Designing a minibinder against a plant tetratricopeptide repeat protein

A tryptophan on a short helix is the most distinctive residue of this binding site, which also includes a nearby strand and a second helix. The target is small glutamine-rich tetratricopeptide repeat-containing protein 2, isoform X1, from flowering plants (Mesangiospermae), and the binder has 76 residues.

Target sequence: MAVSFSSYGFQTASPVSWRRWRAAASTVEEVEIRVCVNRSCGRQGSREMLAVLSALAPTGIAVTSCGCLGRCGAGPNLAVLPAGFLVSHCGTASRAAQLLADLCGSAFDPQRNLEAFTLRKKGENELEKGNAAEAEALLSQAIGLEPSGGLHYIYKSRSSARLAIGDNAGAFDDANEASRIDSKYPQAYVCQGDVFLARGEWDAAEKAYSTALQLDPSIRRSKSFKMAVQHQREGRRRRERRRRRTIAGDQPSSSGPHGLPAPVGAR

Starting binder: MLIEGLYRLTRAELVEVLQEAGASEETIEAVRQESQEVILARIIYDDGEYRIEFKLDSVPGIITVPLSREVFRDFM

Backbone model:
């Protein structure tokens, strides 16, 4: 007679043999971490942990939100798929890094990845303060640690820092690298647009901003984004006024004392 | 932090896990002699400790065997 019960995880025992999971565990592709963001886990910091895991997770690990995992009070709670593991009390960046190290093995060094995450946060803080040179240095250090995940976030922030310094070529290279790593990362296209805007390439800036808005419409509400779009529109209008003047201004117009004003736009 | 999973292991599969974990020959032999063909095992990480827990009909209580990180990862 089989063991008649499990007080925990009853009926959830995987039919998949240990050997099959062992073979699958040699790769990090197809792994998903689901973070419970239900009310109780939310009060225990699960949304912050969703952000931390998303920032740390290497390529091949998807991080998503989910509803209740049945462990209210033990949060933040996660599920690891396809293996079917439940994770409780994952409430710090160190714990998130430990989980990722267990999933990825030698491909994820928890100390190195946490250091890169810390440098990134410091660099982003310096950029917010207006210290773009300091930000660029810190973000370059983070990139140099070769973190296993979140490189696109770091390249995006360094693009912004480099643009503020006036290094347009470096800013463009970093924005492109961010979109290469994650083609659905809206802020990479905002950074591309910002560089095009600095170059006076109004049509290219518009296309980049449109791509960002298609991926995340909420950026339309950002004050900095609104100012960038206004600048792009002003640049386009200036180009159009110049074109009209070239076309229309070469034709002499006659206006005598009796002449009714012809339609006299470009004068 | 607690990471846990449940697995249905055959006697042979569990013996293999226990051999890799360096479990005592007494424990391994108890599994070989177990009348149940499939054993429900719990694979656990708990704040720095990796282990496997299972119950045999022939042994009172829950049997706990430490795992290396590498053996634990084979389940993930």
């Amino acid at each position: 007679m089989a063991v008649s019960f499990s007080s925990y995880g009853f009926q959830t025992a995987s039919p998949v043999s240990w050997r099959r999971w062992r073979a699958a565990a040699s790769t990090v592709e197809e792994v998903e971490i689901r973070v419970c963001v239900n009310r109780s886990c939310g009060r225990q910091g699960s949304r912050e942990m969703l952000a931390v895991l998303s920032a740390l997770a290497p390529t091949g690990i998807a991080v998503t939100s989910c509803g209740c995992l049945g462990r209210c009070g033990a949060g933040p709670n996660l599920a690891v798929l396809p293996a079917g593991f439940l994770v409780s009390h994952c409430g710090t960046a160190s714990r998130a890094a430990q989980l990722l190290a267990d999933l990825c093995g030698s491909a994820f060094d928890p100390q190195r990845n946490l250091e890169a995450f810390t440098l990134r946060k410091k660099g982003e803080n310096e950029l917010e303060k207006g210290n773009a040179a300091e930000a660029e240095a810190l973000l370059s250090q983070a990139i140099g640690l070769e973190p296993s995940g979140g490189l696109h976030y770091i390249y995006k922030s360094r693009s912004s820092a480099r643009l503020a310094i006036g290094d347009n070529a470096g800013a463009f290279d970093d924005a492109n690298e961010a979109s290469r790593i994650d083609s659905k990362y809206p802020q990479a296209y905002v950074c591309q647009g910002d560089v095009f805007l600095a170059r006076g390439e109004w049509d290219a800036a518009e296309k980049a901003y449109s791509t960002a808005l298609q991926l995340d419409p909420s950026i339309r509400r950002s004050k900095s984004f609104k100012m960038a779009v206004q600048h792009q529109r002003e640049g386009r209008r200036r180009r159009e006024r110049r074109r009209r003047r070239t076309i229309a201004g070469d034709q002499p117009s006659s206006s005598g004392p009796h002449g009714l004003p012809a339609p006299v736009g470009a004068r | 932090m607690l990471i846990e999973g449940l697995y249905r292991l055959t006697r042979a599969e569990l013996v293999e896990v226990l051999q890799e974990a360096g479990a005592s020959e007494e424990t391994i032999e108890a599994v070989r002699q177990e009348s149940q063909e499939v054993i429900l095992a719990r694979i656990i990480y708990d704040d720095g400790e990796y282990r496997i827990e299972f119950k045999l009909d022939s042994v009172p209580g829950i049997i706990t065997v430490p795992l290396s990180r590498e053996v634990f990862r084979d389940f993930m």

All structures here are computed, and every verdict rests on a prediction of the interface, with no affinity measured.

In the starting model, the binder's first strand pairs with the target's strand at L86 and S88. The binder's first helix meets the tryptophan, target W18, while its third helix reaches W18, F85 and D102. Each round makes one replacement in the binder and compares the result with the current lead, initially the starting design.

Round 1. E4D leaves predicted binding about the same. On the binder's first strand, aspartate keeps glutamate's salt bridge to target R71 and backbone hydrogen bond to L86, but loses contact with target Y8. Binder R42 also comes near the like-charged R71. The Y8 contact appears dispensable, and the current lead stays.

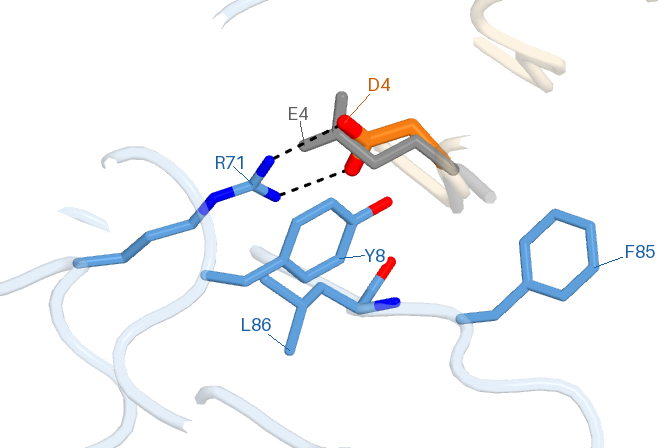
E4D beside target Y8, R71, F85 and L86, with the old side chain gray, the new one orange and target residues blue. These views use one predicted model apiece and draw its polar contacts as dashes; some don't hold up in repeat predictions, and the text doesn't count them.

Round 2. F72L is strongly disfavored by the calculation. The phenylalanine, on the binder's third helix, rests against target F85, whereas the leucine variant cannot be placed with confidence. Leucine is hydrophobic too, so the size or flat face of the ring probably matters.

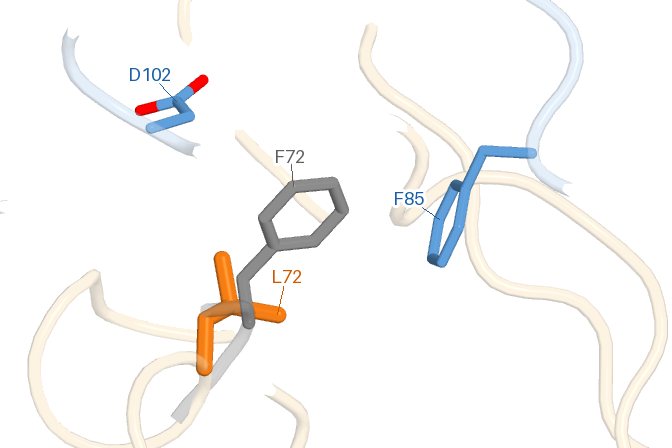
F72L laid onto the earlier pose, near target F85 and D102.

Round 3. R73Y underperforms badly in silico. From the third helix, arginine hydrogen-bonds to the backbone of target D102 and L103 and lies against D102 and G105. The tyrosine variant has no reliable pose. Exposed carbonyls at a helix end suit a positive group with several hydrogen-bond donors, which tyrosine lacks.

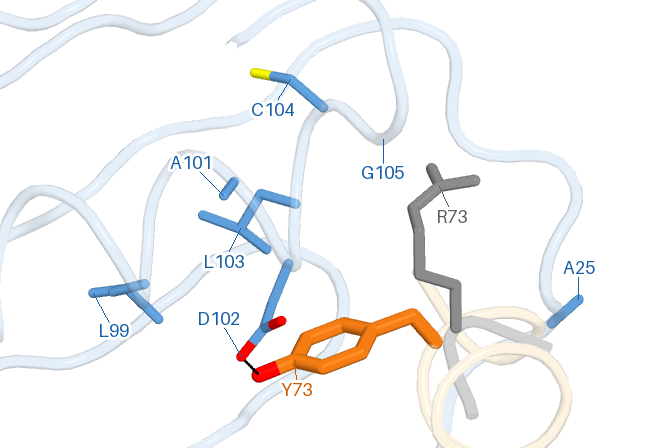
R73Y with target A101, D102, L103, C104 and G105.

Round 4. With E4K, predicted binding is much weaker. Glutamate pairs with target R71, but lysine would bring a like charge there, and no dependable binding mode emerges. Since aspartate is tolerated, negative charge seems more important here than side-chain length.

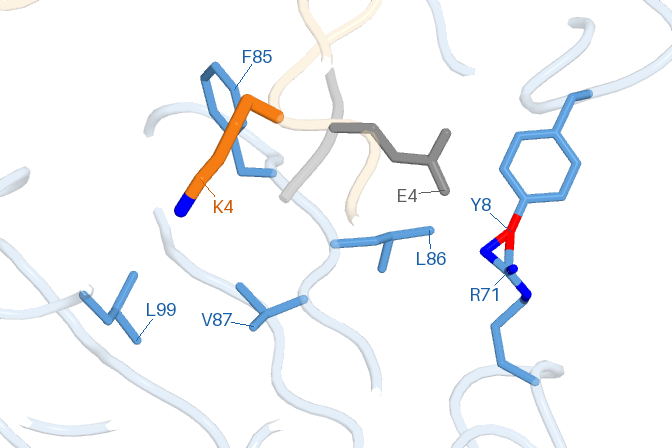
E4K superimposed on the earlier pose, near target Y8, R71 and L86.

Round 5. D74E outperforms the starting design in silico and becomes the current lead. Aspartate on the third helix sits against target W18 and R22, while glutamate only grazes W18 and R19. These contacts do not explain the gain. Glutamate's greater tendency to form helix may contribute.

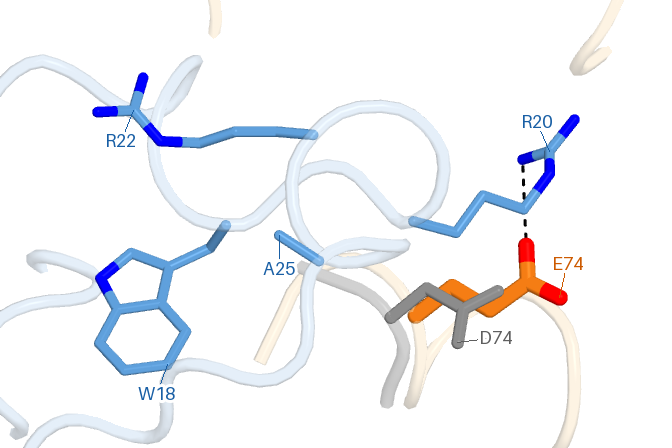
D74E with target W18, R20, R22 and A25.

Round 6. E16V makes predicted binding far weaker, leaving the pose uncertain. Although this first-helix glutamate meets target W18 and R19 in the starting model, it has no persistent target contact in the current lead. Valine branches close to the backbone and is a poor helix former, so it may unsettle the binder itself.

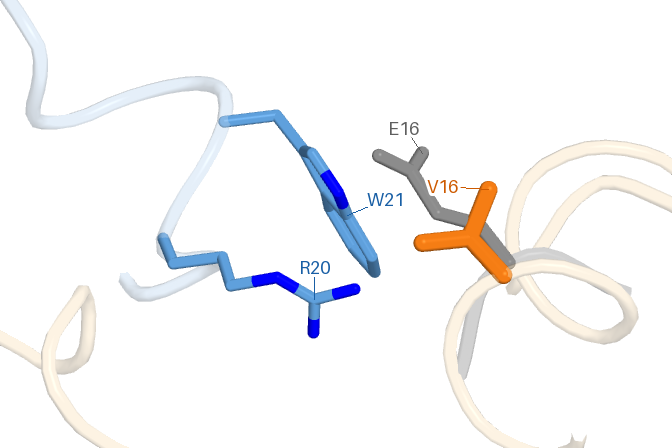
E16V laid onto the earlier pose, near target R20 and W21.

Round 7. The calculation disfavors M1Q. The binder's terminal methionine nestles among target V87, H89, C90, R95, Q98 and L99, whereas glutamine holds no lasting contact. The pose shifts, binder Y45 and Y50 lose their contacts with target Q98, and binder R73 loses its bond to L103. A flexible nonpolar side chain probably anchors this end better than a polar amide.

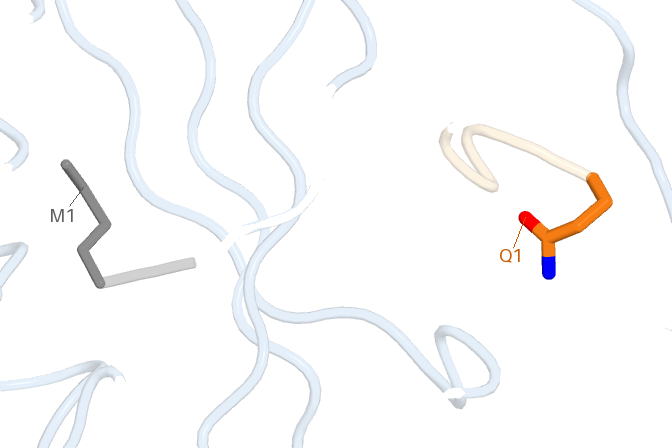
M1Q with the old binder laid onto the new pose, where no target residue is near enough to draw.

Round 8. L6V underperforms by a wide margin in silico. Leucine 6, on the binder's first strand, has no regular partner on the target, yet the valine variant lacks a trustworthy pose. Contacts offer no explanation, though the smaller side chain might disturb the binder's own packing.

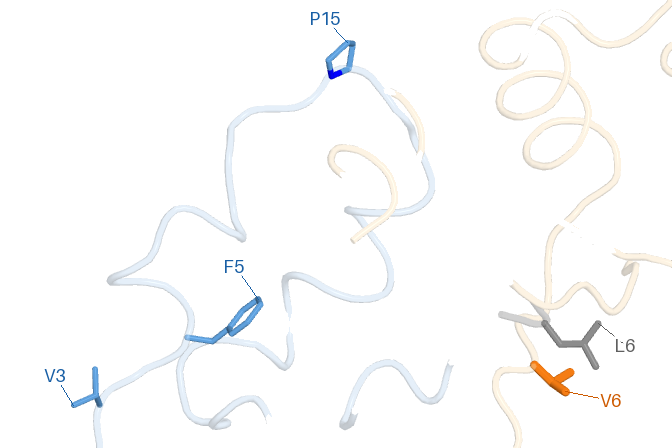
L6V with target V3, F5 and P15.

Round 9. K55R makes no real difference to predicted binding. Neither residue in this binder loop engages the target consistently, and both are positively charged. A contact appears between binder R8 and target P15 without evident benefit, so the current lead is retained.

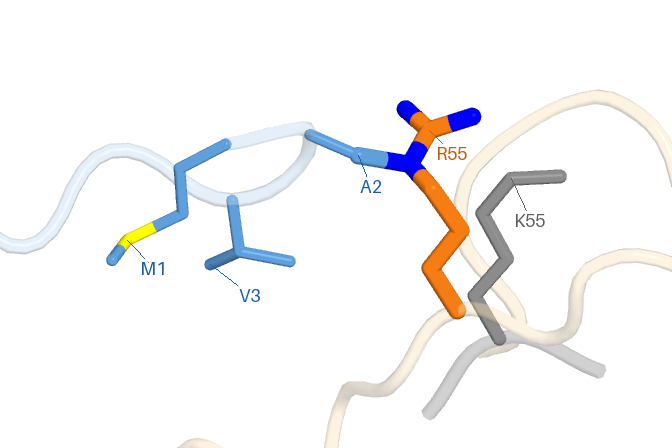
K55R with the target's M1, A2 and V3.

Round 10. E16R performs about as well as the current lead in silico and is not carried forward. Glutamate has no stable contact here, and arginine merely brushes target W21. Tolerance of a charge reversal suggests that the result with valine reflects shape, polarity or helix preference more than loss of the acid.

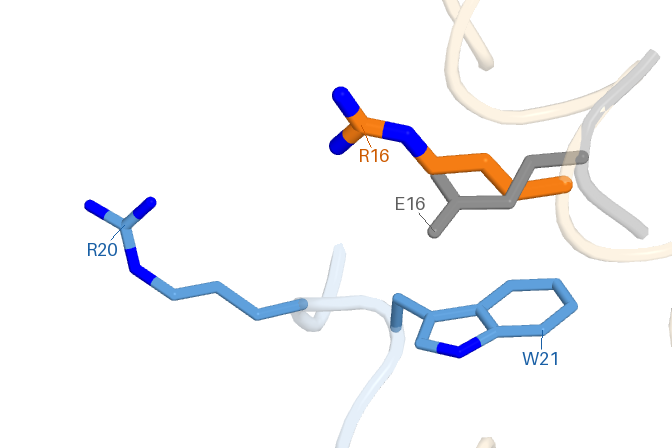
E16R with target R20 and W21.

Round 11. R73K is heavily disfavored by the calculation. Lysine still lies against target D102, and its backbone hydrogen-bonds to target R22, but arginine's bonds to the D102 and L103 backbone are gone, as is the G105 contact. Positive charge alone seems insufficient without arginine's broad guanidinium group.

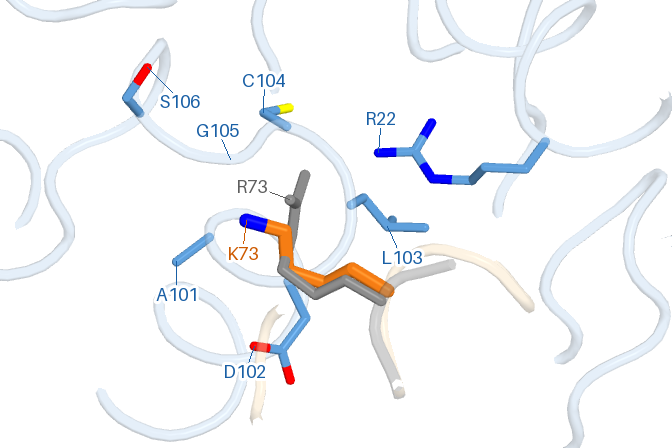
R73K with target R22, D102, L103 and G105.

Round 12. Predicted binding is essentially unchanged by E13D. On the binder's first helix, glutamate makes no consistent contact, while the shorter aspartate settles against target S17 and W18. Either acid seems acceptable at this edge of the site, and the current lead keeps glutamate.

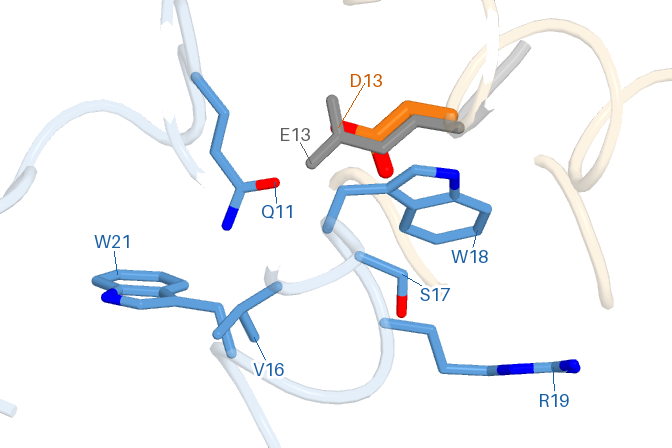
E13D with target S17, W18, R19 and W21.

Round 13. E74P gives much weaker predicted binding. Glutamate touches target W18 and R19 only lightly, but with proline the model finds no convincing placement. Proline lacks a backbone amide hydrogen and may distort the third helix, which also presents binder F72, R73 and F75 to the target.

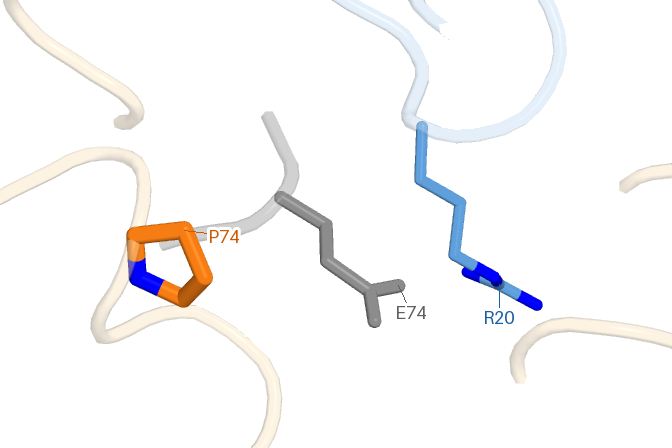
E74P superimposed on the earlier pose, near target R20.

Round 14. R73H underperforms in silico, though less severely than tyrosine or lysine. Histidine keeps the hydrogen bond to the target D102 backbone and touches C104 and G105, but loses the bond to L103. Added contacts, binder I3 with target L99 and binder F72 with D102, do not compensate. Keeping part of arginine's hydrogen bonding may limit the loss.

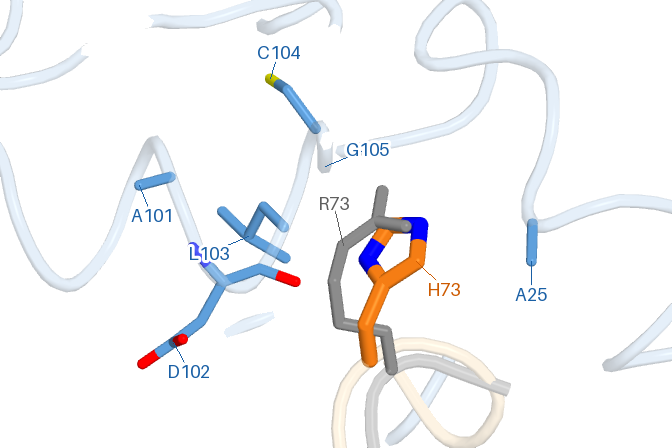
R73H with target D102, L103, C104 and G105.

Round 15. Y7R is strongly favored by the calculation and joins D74E in the current lead. Tyrosine on the binder's first strand leans on target F85, whereas arginine hydrogen-bonds to the backbone of target A83, in the loop just before the target's strand. This bond may secure the end of the strand pairing, while other binder residues continue to cover F85.

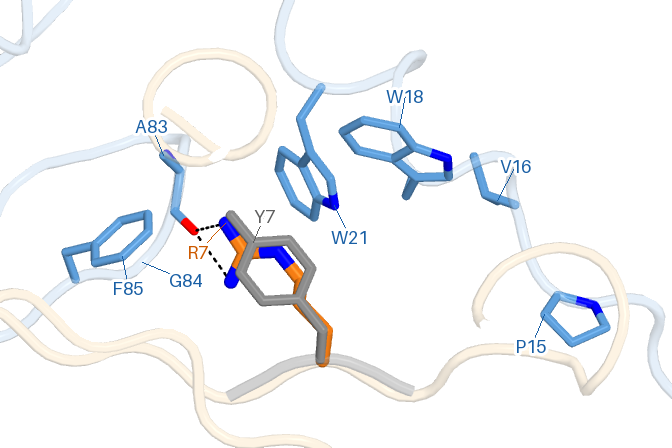
Y7R with target W18, W21, A83, G84 and F85.

Round 16. With E13I, predicted binding is far weaker. In the current lead, E13 now rests on target W18. Isoleucine touches W18 too, but the binder adopts a different pose, so that contact does not explain the loss. As both acids are tolerated, this position may prefer a negative or polar side chain to a branched hydrophobic one.

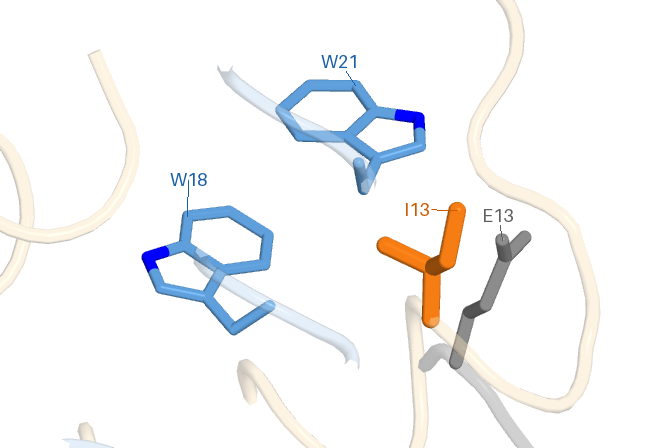
E13I with the old binder laid onto the new pose, beside target W18 and W21.

Round 17. F72L, now tested alongside Y7R and D74E, again underperforms sharply in silico. Leucine does not sustain phenylalanine's contact with target F85, and the pose moves. Binder M1 leaves target V87, H89 and C90, while binder E4 picks up target R34, L69 and A79. The ring appears to help position the whole binder.

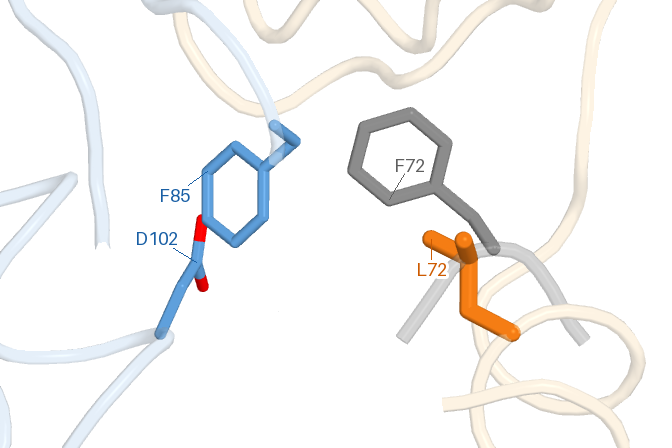
F72L with target F85 and D102.

The best design overall carries D74E and Y7R. Its predicted binding is much stronger than that of the starting design, and its interface is modelled with confidence. In this model, binder E74 forms salt bridges with target R19 and R22, which are absent when that replacement is first made.

Final binder: MLIEGLRRLTRAELVEVLQEAGASEETIEAVRQESQEVILARIIYDDGEYRIEFKLDSVPGIITVPLSREVFREFM

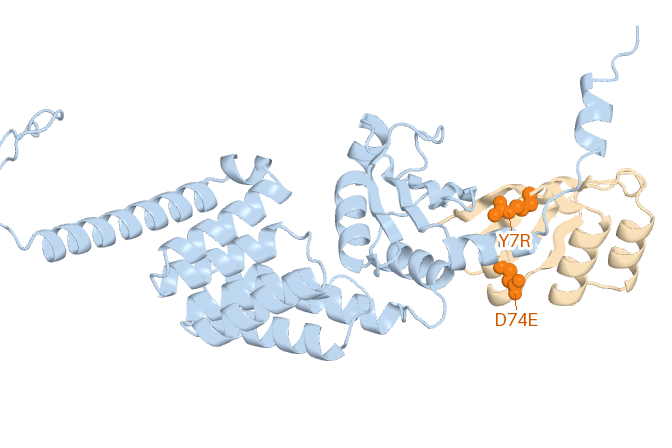
The final complex, with the target pale blue, the binder pale orange and the side chains changed by Y7R and D74E as orange spheres.

Against this target, the predictions favor a binder strand paired with target L86 and S88. Along it, they favor methionine at position 1 for the patch around target V87 and L99, an acid at 4 facing target R71, and arginine at 7 reaching the target A83 backbone. On the third helix, they favor phenylalanine at 72 against target F85, arginine at 73 for the backbone of target D102 and L103, and glutamate at 74 near target R19 and R22.

The modelled interface also includes binder I3, I43, F75 and M76 on target F85, binder Y50 and R69 at target D102, and binder V17, V71 and F75 on target W18, although these positions are untested.

The calculations disfavor glutamine at binder position 1, lysine at 4, leucine at 72, proline at 74, and tyrosine, lysine or histidine at 73. They also argue against valine at 6 or 16 and isoleucine at 13, so even a position with little target contact needs a suitable side chain.